The starting design is a 94-residue minibinder that lays two helices across the BRCT domain of Arabidopsis thaliana BRCA1-associated RING domain protein 1.

Target sequence: NKPKLFEGLKFYFFGDFYKGYKEDLQNLVKVAGGTILNTEDELGAESSNNVNDQRSSSIVVYNIDPPHGCALGEEVTIIWQRANDAEALASQTGSRLVGHTWVLESIAGYKLHPVI

Starting binder: ERYLRRRRDELQAQVAANSKEFIKLMINFANLVDAYGPDSPQALAAQAKVQAQLRKVQAIAAEFHELEENVYIEKERRRAARIAAGLPPNDDDD

Structure prediction before any mutation:
């Protein structure tokens, strides 16, 4: 049988997502065959396992959705900060980095979109 | 600016509501792919619904981001113009 779309990929959802939405996205990843990493320690452990020159299978996911309760125009800065913080974690752990829309688009098209 | 804030809040609510429906359709699609394969009639029918909803969510989100980016750019232009004129850099919020 064919492997699932996200077979072998491990996902860490970084930063703030609205309550319930993060859990929904994580469920979707699991149905598509992916593994959820729940802590930065688990993500860091995946980094250690890459000493054999294997491509990283871990992916840091950050939230691109509109934040609430901010001054008009402030959302640009918040989204940039989310992305910058997530990039730092991905770099530190040797992980790939995607916005959460990458997950949605990949499943919707049933094809892994390019990272960046 | 008051109507822009109202429009921004409306778009945020629309993204949230349409995203909940999108997740439901996506889970259904993923389950059908697992059960019948990605090229099955069942999976393809579900995929069409998913793709239609994705386009709707993407369009709403794009409108939101464009509004926010335009506001951000305009605020930065006002700040620069005030500095060039020797005025305080803020309008009301700085």
């Amino acid at each position: 049988n064919k492997p699932k779309l996200f077979e072998g990929l491990k996902f860490y959802f970084f930063g703030d997502f609205y309550k319930g939405y993060k859990e929904d996205l994580q469920n979707l990843v699991k149905v598509a065959g992916g593994t959820i990493l729940n802590t930065e320690d688990e993500l860091g452990a995946e980094s250690s396992n890459n000493v054999n020159d294997q491509r990283s299978s871990s992916i840091v996911v950050y939230n691109i959705d509109p934040p609430h309760g901010c001054a008009l125009g402030e959302e640009v800065t918040i989204i940039w900060q989310r992305a910058n913080d997530a990039e730092a974690l991905a770099s530190q752990t040797g992980s790939r980095l995607v916005g959460h829309t990458w997950v949605l688009e990949s499943i919707a098209g049933y094809k892994l979109h390019p990272v960046i | 600016e008051r109507y822009l804030r109202r429009r921004r809040d409306e778009l945020q609510a629309q993204v949230a509501a349409n995203s909940k429906e999108f997740i439901k359709l996506m889970i259904n699609f993923a389950n059908l792919v697992d059960a019948y394969g990605p090229d099955s009639p069942q999976a393809l029918a579900a995929q069409a619904k998913v793709q239609a909803q994705l386009r709707k969510v993407q369009a709403i989100a794009a409108e939101f981001h464009e509004l926010e980016e335009n506001v951000y750019i305009e605020k930065e232009r006002r700040r620069a113009a005030r500095i060039a004129a020797g005025l305080p850099p803020n309008d009301d919020d700085d």

The binder's first helix runs from a target loop (Pro66 to Leu72) to a largely hydrophobic patch formed by Leu28, Val31, Leu104, Ile107 and Tyr110. The second returns past target Ala108 and Glu105 to reach Glu75, Val76 and Trp80. All structures and binding outcomes here are computed predictions, with no experiment behind them. Each step is made on, and compared with, the current lead, which at first is this design.

## Step 1: Phe22His

Binder Phe22, in the first helix, rests against target Leu104. Predicted binding by the Phe22His variant resembles that of the current lead, so the edit is not kept. Histidine meets the same leucine, which suggests that a smaller, more polar ring can serve this contact.

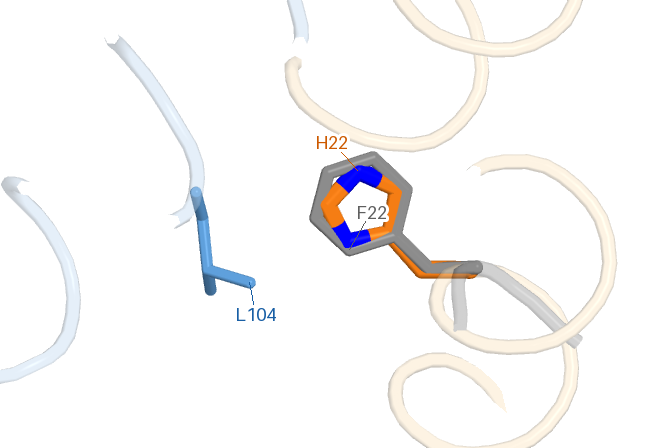
Phe22His beside target Leu104, with the old side chain in gray, the new one in orange and the target in blue. Here and below, any dashes link polar atoms that lie close in one sampled model; only those that persist from model to model count as bonds in the text.

## Step 2: Met26Trp and Gln58Tyr

Binder Met26 sits among target Leu28, Leu104, Ile107 and Ala108, while Gln58, on the second helix, hydrogen-bonds to target Glu105. With both edits in place, the target is predicted to be engaged worse than by the current lead, and the pair is dropped.

Trp26 gains target Val31 and a hydrogen bond to the Ile107 backbone but leaves Leu104 and Ala108. Tyr58 keeps the Glu105 bond and adds target Thr101. The salt bridge from binder Asp34 to target Lys4 disappears. A rigid indole may fit less well than flexible methionine, though either edit could be responsible.

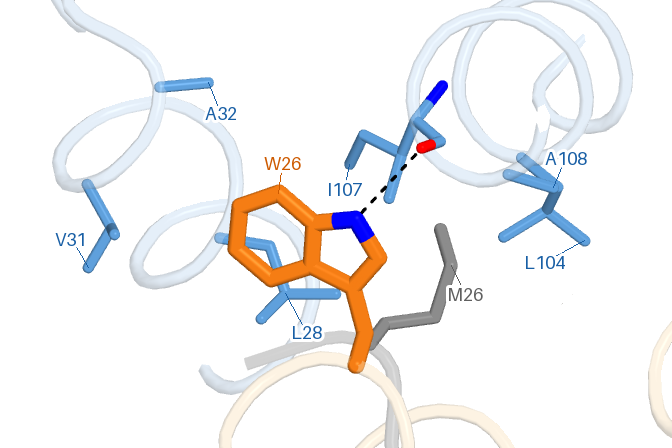
Met26Trp among target Leu28, Val31, Leu104, Ile107 and Ala108.

## Step 3: Ala30Leu

Binder Ala30, in the first helix, touches only target Val31. Relative to the current lead, Ala30Leu is predicted to favor complex formation, and this variant becomes the lead.

Leucine keeps Val31 and also reaches target Ala32, Ile107 and Tyr110. It probably fills hydrophobic space that a methyl group leaves open, outweighing the loss of contacts such as binder Met26 with target Ala108.

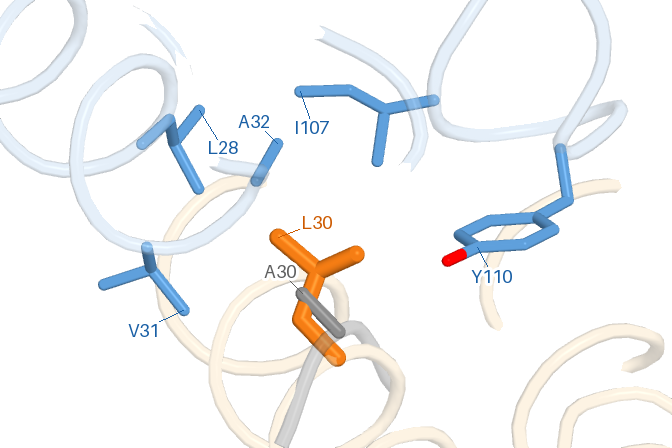
Ala30Leu with target Leu28, Val31, Ala32, Ile107 and Tyr110.

## Step 4: Gln47Met

Binder Gln47, in the second helix, hydrogen-bonds to the backbone of target Ala108. When introduced into this binder, Gln47Met has no appreciable effect on predicted binding and is left out. Methionine cannot make that bond and only grazes target Ala108, Gly109 and Tyr110, so the bond seems to contribute little.

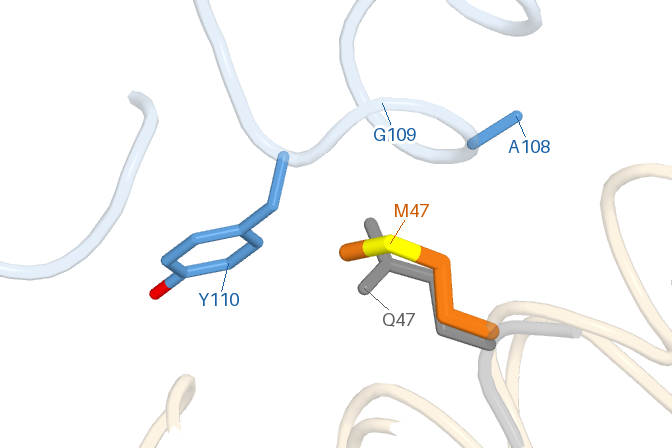
Gln47Met near target Ala108, Gly109 and Tyr110.

## Step 5: Gln12Trp and Lys75Met

Binder Gln12 lies against target Pro66 and hydrogen-bonds to the Pro67 backbone, while binder Lys75 bonds to the backbone of target Leu72. Modelled binding by the double variant is similar to that of the current lead, which stands.

Trp12 settles against target Tyr18 and His68, and Met75 finds no lasting partner. New aromatic packing may offset the lost hydrogen bonds.

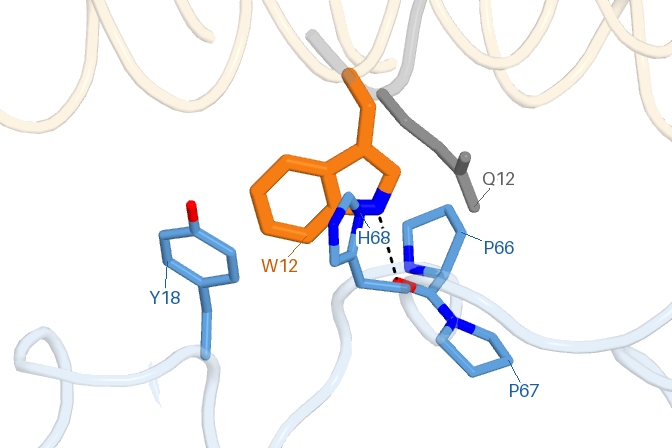
Gln12Trp with target Tyr18, Pro66, Pro67 and His68.

## Step 6: His65Val

Binder His65, in the second helix, only brushes target Ile64, Pro66, Glu75 and Ile79. With His65Val in place, the target is expected to be engaged about as well as by the current lead, so histidine stays. Valine makes no consistent target contact, and presumably there is little here to lose.

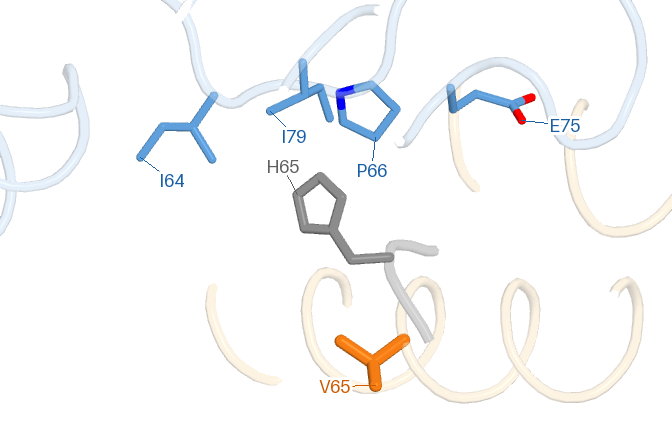
His65Val facing target Ile64, Pro66, Glu75 and Ile79.

## Step 7: Glu1Trp and Gln47Trp

Glu1, at the binder's N-terminus, touches target Leu72, and binder Gln47 bonds to the target's Ala108 backbone. Relative to the current lead, the two tryptophans are predicted to disfavor complex formation, and neither is kept.

Trp1 still meets Leu72, but Trp47 hardly reaches Ala108. Binder Val33 and Pro38 both lose target Tyr110, and binder Phe29 loses target Ile107. Since methionine at 47 is tolerated, disturbed packing is a likelier cause than the missing bond, though the two edits cannot be separated.

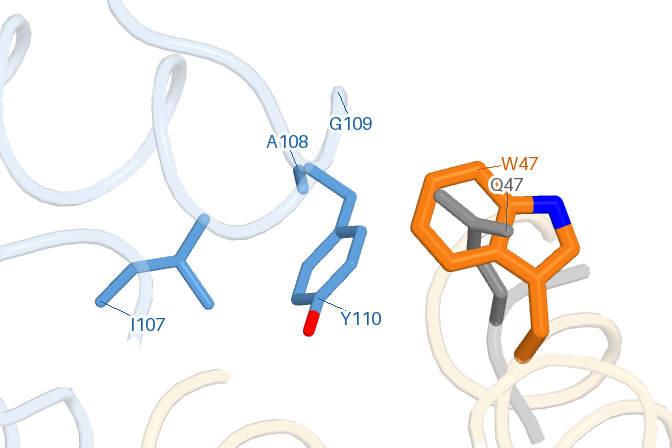
Gln47Trp beside target Ile107, Ala108, Gly109 and Tyr110.

## Step 8: Glu68Tyr

Binder Glu68, in the second helix, hydrogen-bonds to the backbone of target Gly73 and Glu75, but also sits close to the negative charge of Glu75. Introducing Glu68Tyr impairs predicted binding, so the current lead stands.

Tyrosine lies against target Glu75 and Val76. The repulsion goes, but so do the hydrogen bonds, and binder Val71 and Tyr72 lose target Gly73 and Val76 respectively. The large ring may be displacing its neighbors.

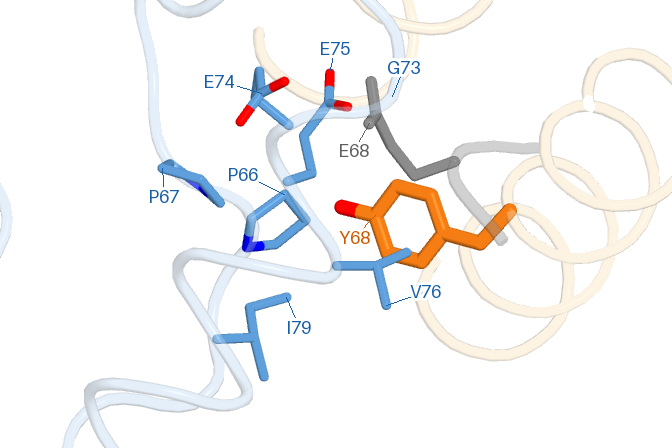
Glu68Tyr with nearby target residues including Gly73, Glu75 and Val76.

## Step 9: Val50Phe

Binder Val50, in the second helix, sits against target Ala108. Predicted binding by the Val50Phe variant falls far behind that of the current lead, and the edit is discarded.

The ring gains no partner beyond Ala108, while binder Leu54 loses target Glu105 and binder Val71 loses target Leu72 and Gly73. A plausible reading is that too much bulk in a tight spot levers the second helix away.

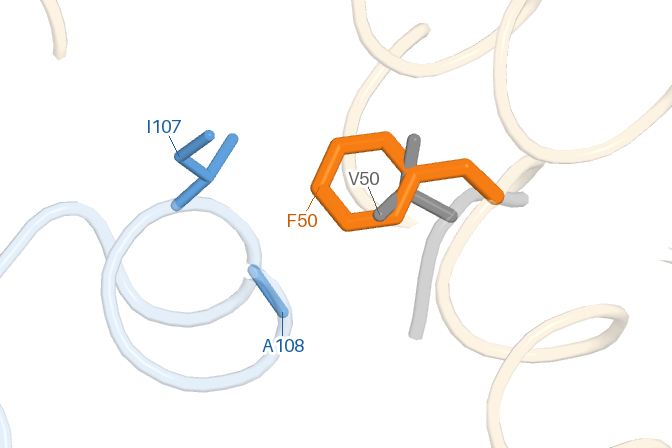
Val50Phe opposite target Ile107 and Ala108.

## Step 10: Glu1Ser and Glu68Val

Binder Glu1 touches target Leu72, and binder Glu68 makes its backbone bonds beside the like-charged target Glu75. With both edits in place, the target is predicted to be engaged better than by the current lead, and both are carried forward.

Ser1 only skims Leu72, while Val68 nestles against target Glu75 and Val76. Valine may relieve the repulsion without the bulk of tyrosine, whose result shows that removing the charge is not enough. Neither edit is tested alone, so the credit belongs to the pair.

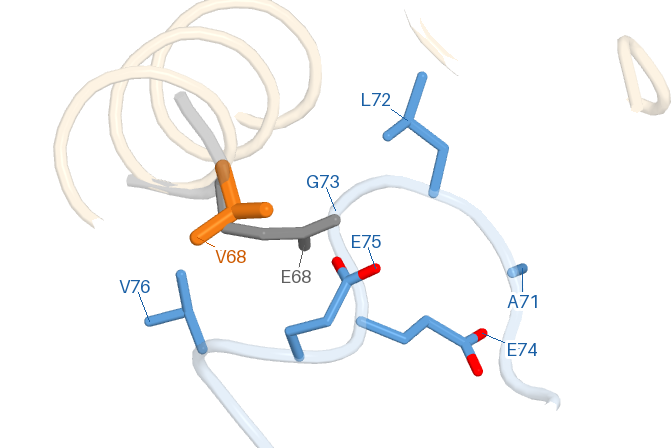
Glu68Val alongside the target stretch from Ala71 to Val76.

## Step 11: Ser19Glu

Binder Ser19, in the first helix, contacts target Tyr21. Relative to the current lead, Ser19Glu seems to leave modelled complex formation unaffected and is not adopted. Glutamate keeps Tyr21 but brings its charge near target Asp65, a repulsion that solvent may soften.

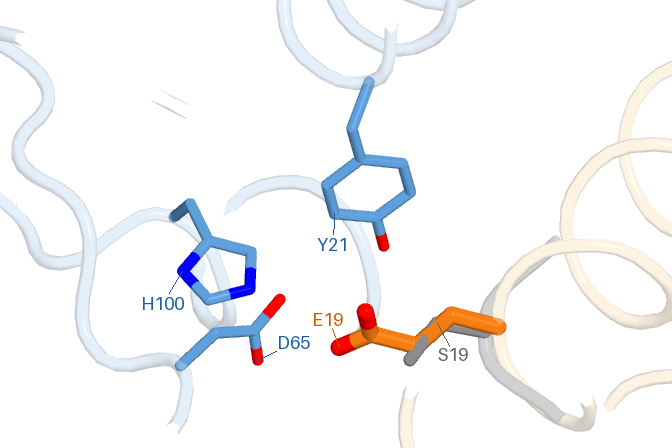
Ser19Glu with target Tyr21, Asp65 and His100.

## Step 12: Ile27Phe

Binder Ile27, in the first helix, leans on target Leu28 and Val31. In this binder, Ile27Phe makes no real difference to predicted binding, so isoleucine stays. The ring keeps both partners and adds target Asn27, while binder Tyr72 loses target Trp80. There appears to be room for bulk here, but little reward.

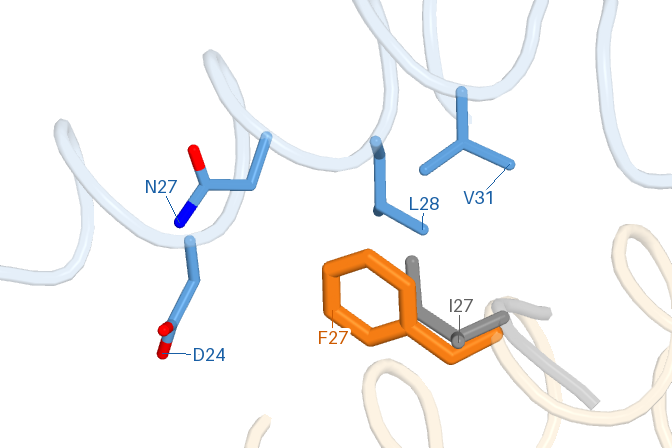
Ile27Phe beside target Asp24, Asn27, Leu28 and Val31.

## Step 13: Gln51Met and Tyr72Val

On the binder's second helix, Gln51 hydrogen-bonds to the backbone of target Ala108, and Tyr72 covers target Val76 and Trp80. Computed binding by the double variant roughly matches that of the current lead, which is retained.

Met51 touches Ala108 without the bond, and Val72 meets target Gly73 instead. Either the original contacts are dispensable or the two effects cancel.

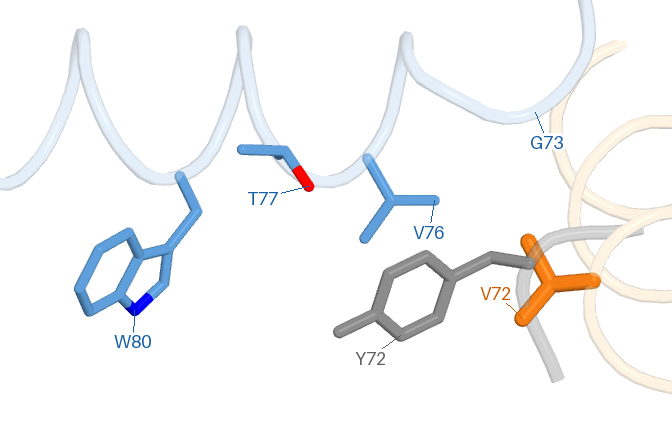
Tyr72Val with target Gly73, Val76, Thr77 and Trp80.

## Step 14: Arg8Ala and Phe64Val

Binder Arg8 forms a salt bridge with target Glu75, bonds to the Cys70 backbone and lies along Leu72. Binder Phe64 contacts target Pro66 and Glu75. With both shortened, the target is predicted to be engaged about as well as by the current lead, and neither edit is kept.

Ala8 retains only a faint Leu72 contact, and Val64 keeps Pro66. New hydrogen bonds from binder Gln12 and His65 to the target backbone may compensate, but the contacts do not clearly explain why so much loss costs so little.

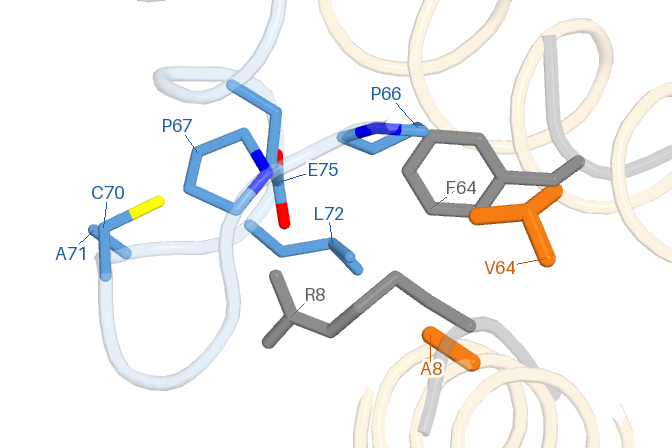
Arg8Ala and Phe64Val around target Pro66, Cys70, Leu72 and Glu75.

## Step 15: His65Tyr

In the current lead, binder His65 makes only glancing contact with target Ile64 and Ile79. His65Tyr is predicted to leave complex formation much as it is, and is set aside.

Tyrosine bonds to the Ile64 backbone and presses against target Pro66 and Ile79, but binder Gln12 loses Pro66 and binder Val68 loses target Val76. The gains and losses may simply balance.

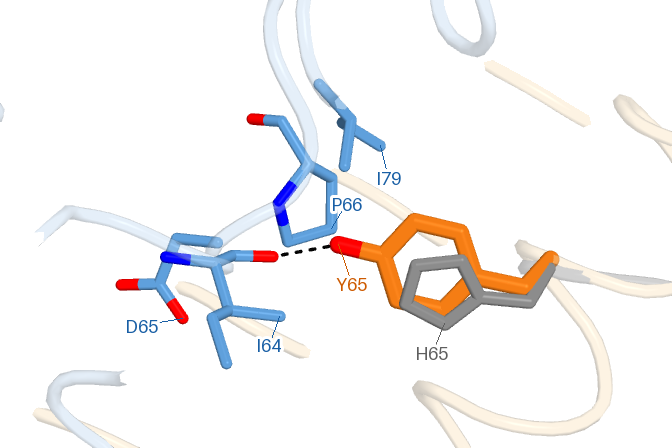
His65Tyr near target Ile64, Asp65, Pro66 and Ile79.

## Step 16: Ile23Leu and Phe29Tyr

On the binder's first helix, Ile23 meets target Tyr21 and Asp24, and Phe29 meets target Ile107 and Tyr110. Introduced together, the edits have essentially no effect on predicted binding and are not carried forward. Leu23 keeps both partners, while Tyr29 keeps only Tyr110. These conservative changes probably preserve most of the fit.

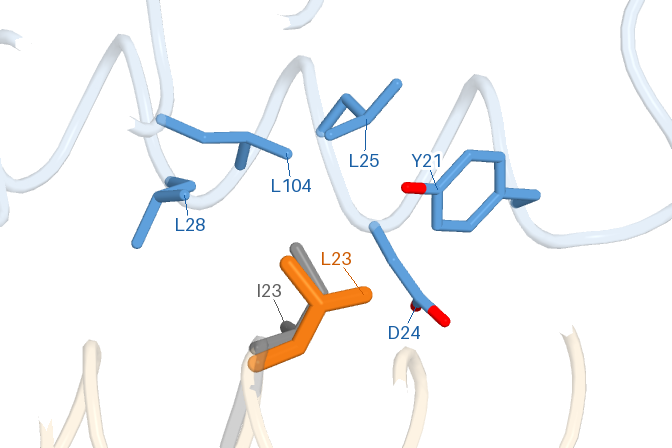
Ile23Leu with target Tyr21, Asp24, Leu25, Leu28 and Leu104.

## Step 17: Phe22Leu

Binder Phe22 still rests against target Leu104. Predicted binding by the Phe22Leu variant surpasses that of the current lead, so it takes over.

Leucine keeps that contact, binder Leu54 now joins it on Leu104, and binder Ile23 reaches target Leu28, although binder Gln12 and Val15 lose target Pro66. Histidine is neutral here in the starting design, so the benefit may come from an aliphatic shape that lets the neighbors close in, more than from smaller size alone.

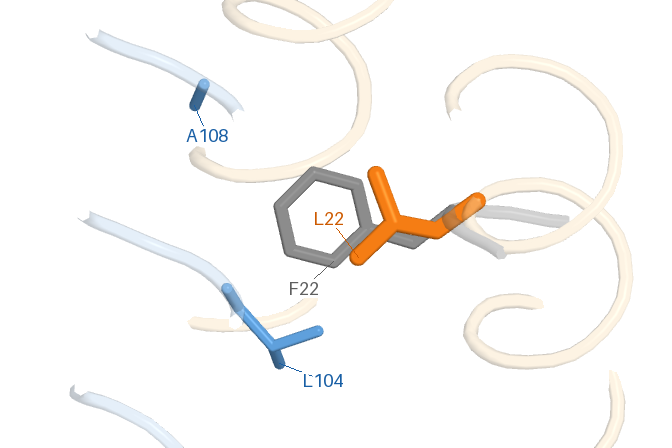
Phe22Leu beside target Leu104 and Ala108.

## Step 18: Val33Phe

Binder Val33, near the end of the first helix, touches target Tyr110. With Val33Phe in place, modelled engagement of the target is on a par with the current lead, so valine stays. The ring also meets Tyr110, but binder Pro38 no longer does, perhaps an even trade.

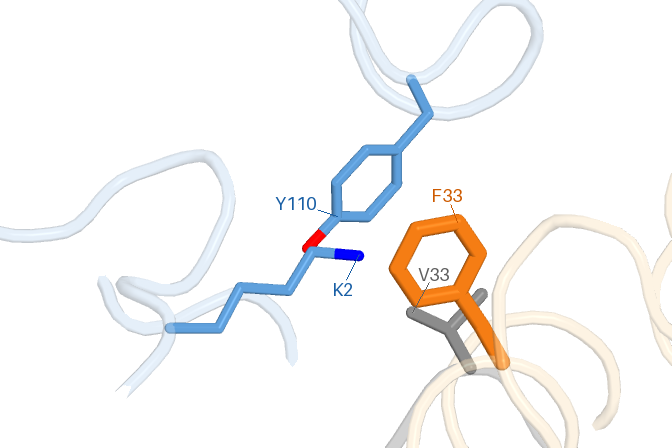
Val33Phe with target Lys2 and Tyr110.

## Step 19: Ile27Val

Binder Ile27 contacts target Leu28 and Val31. Relative to the current lead, Ile27Val is expected to leave complex formation unchanged, and it is not kept. Valine only just reaches target Asn27 and Leu28. With both larger and smaller residues tolerated, this position looks peripheral.

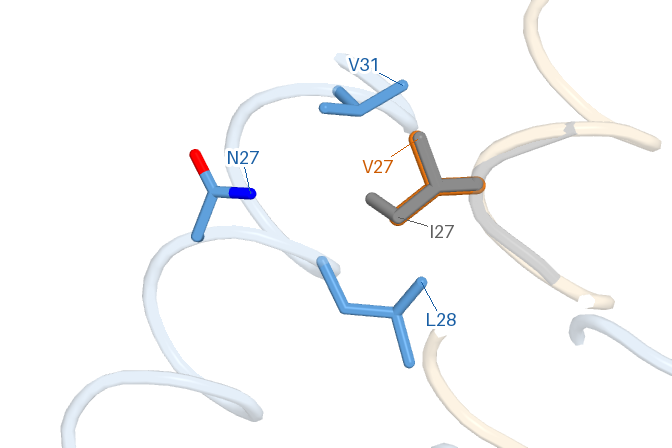
Ile27Val near target Asn27, Leu28 and Val31.

## The final design and what the target wants

The best design of the series comes from step 17 and carries Glu1Ser, Phe22Leu, Ala30Leu and Glu68Val. It is predicted to bind far better than the start, and its interface is modelled with confidence.

Final binder: SRYLRRRRDELQAQVAANSKELIKLMINFLNLVDAYGPDSPQALAAQAKVQAQLRKVQAIAAEFHELVENVYIEKERRRAARIAAGLPPNDDDD

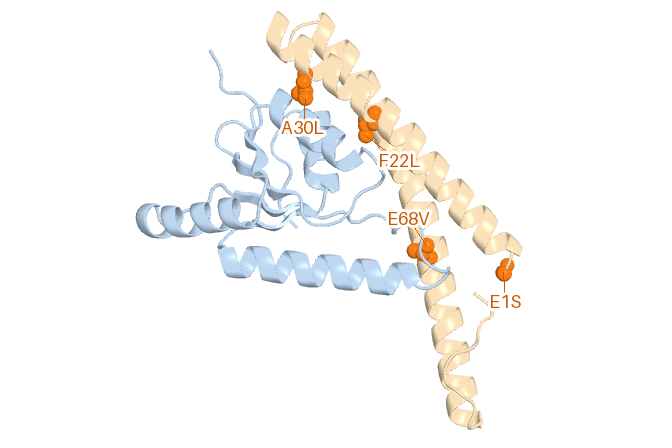
The final complex, with the target in pale blue, the binder in pale orange and the side chains that differ from the start as orange spheres.

The predictions favor medium-sized aliphatic side chains against the target's hydrophobic patch. The clearest cases are binder Leu30, against target Val31, Ala32, Ile107 and Tyr110, and binder Leu22, against target Leu104, with Met26 retained between them. Near target Glu75, they favor a small, neutral valine at binder position 68, at least together with Ser1. Binder positions 19, 27, 33 and 65 accept the changes tried without benefit, and several hydrogen bonds can be given up at little predicted cost.

The main thing to avoid is aromatic bulk where the fit already seems close. The predictions strongly favor valine over phenylalanine at binder position 50 and disfavor tyrosine at 68. They also caution against tryptophan at 26 and 47, though that evidence comes only from paired edits.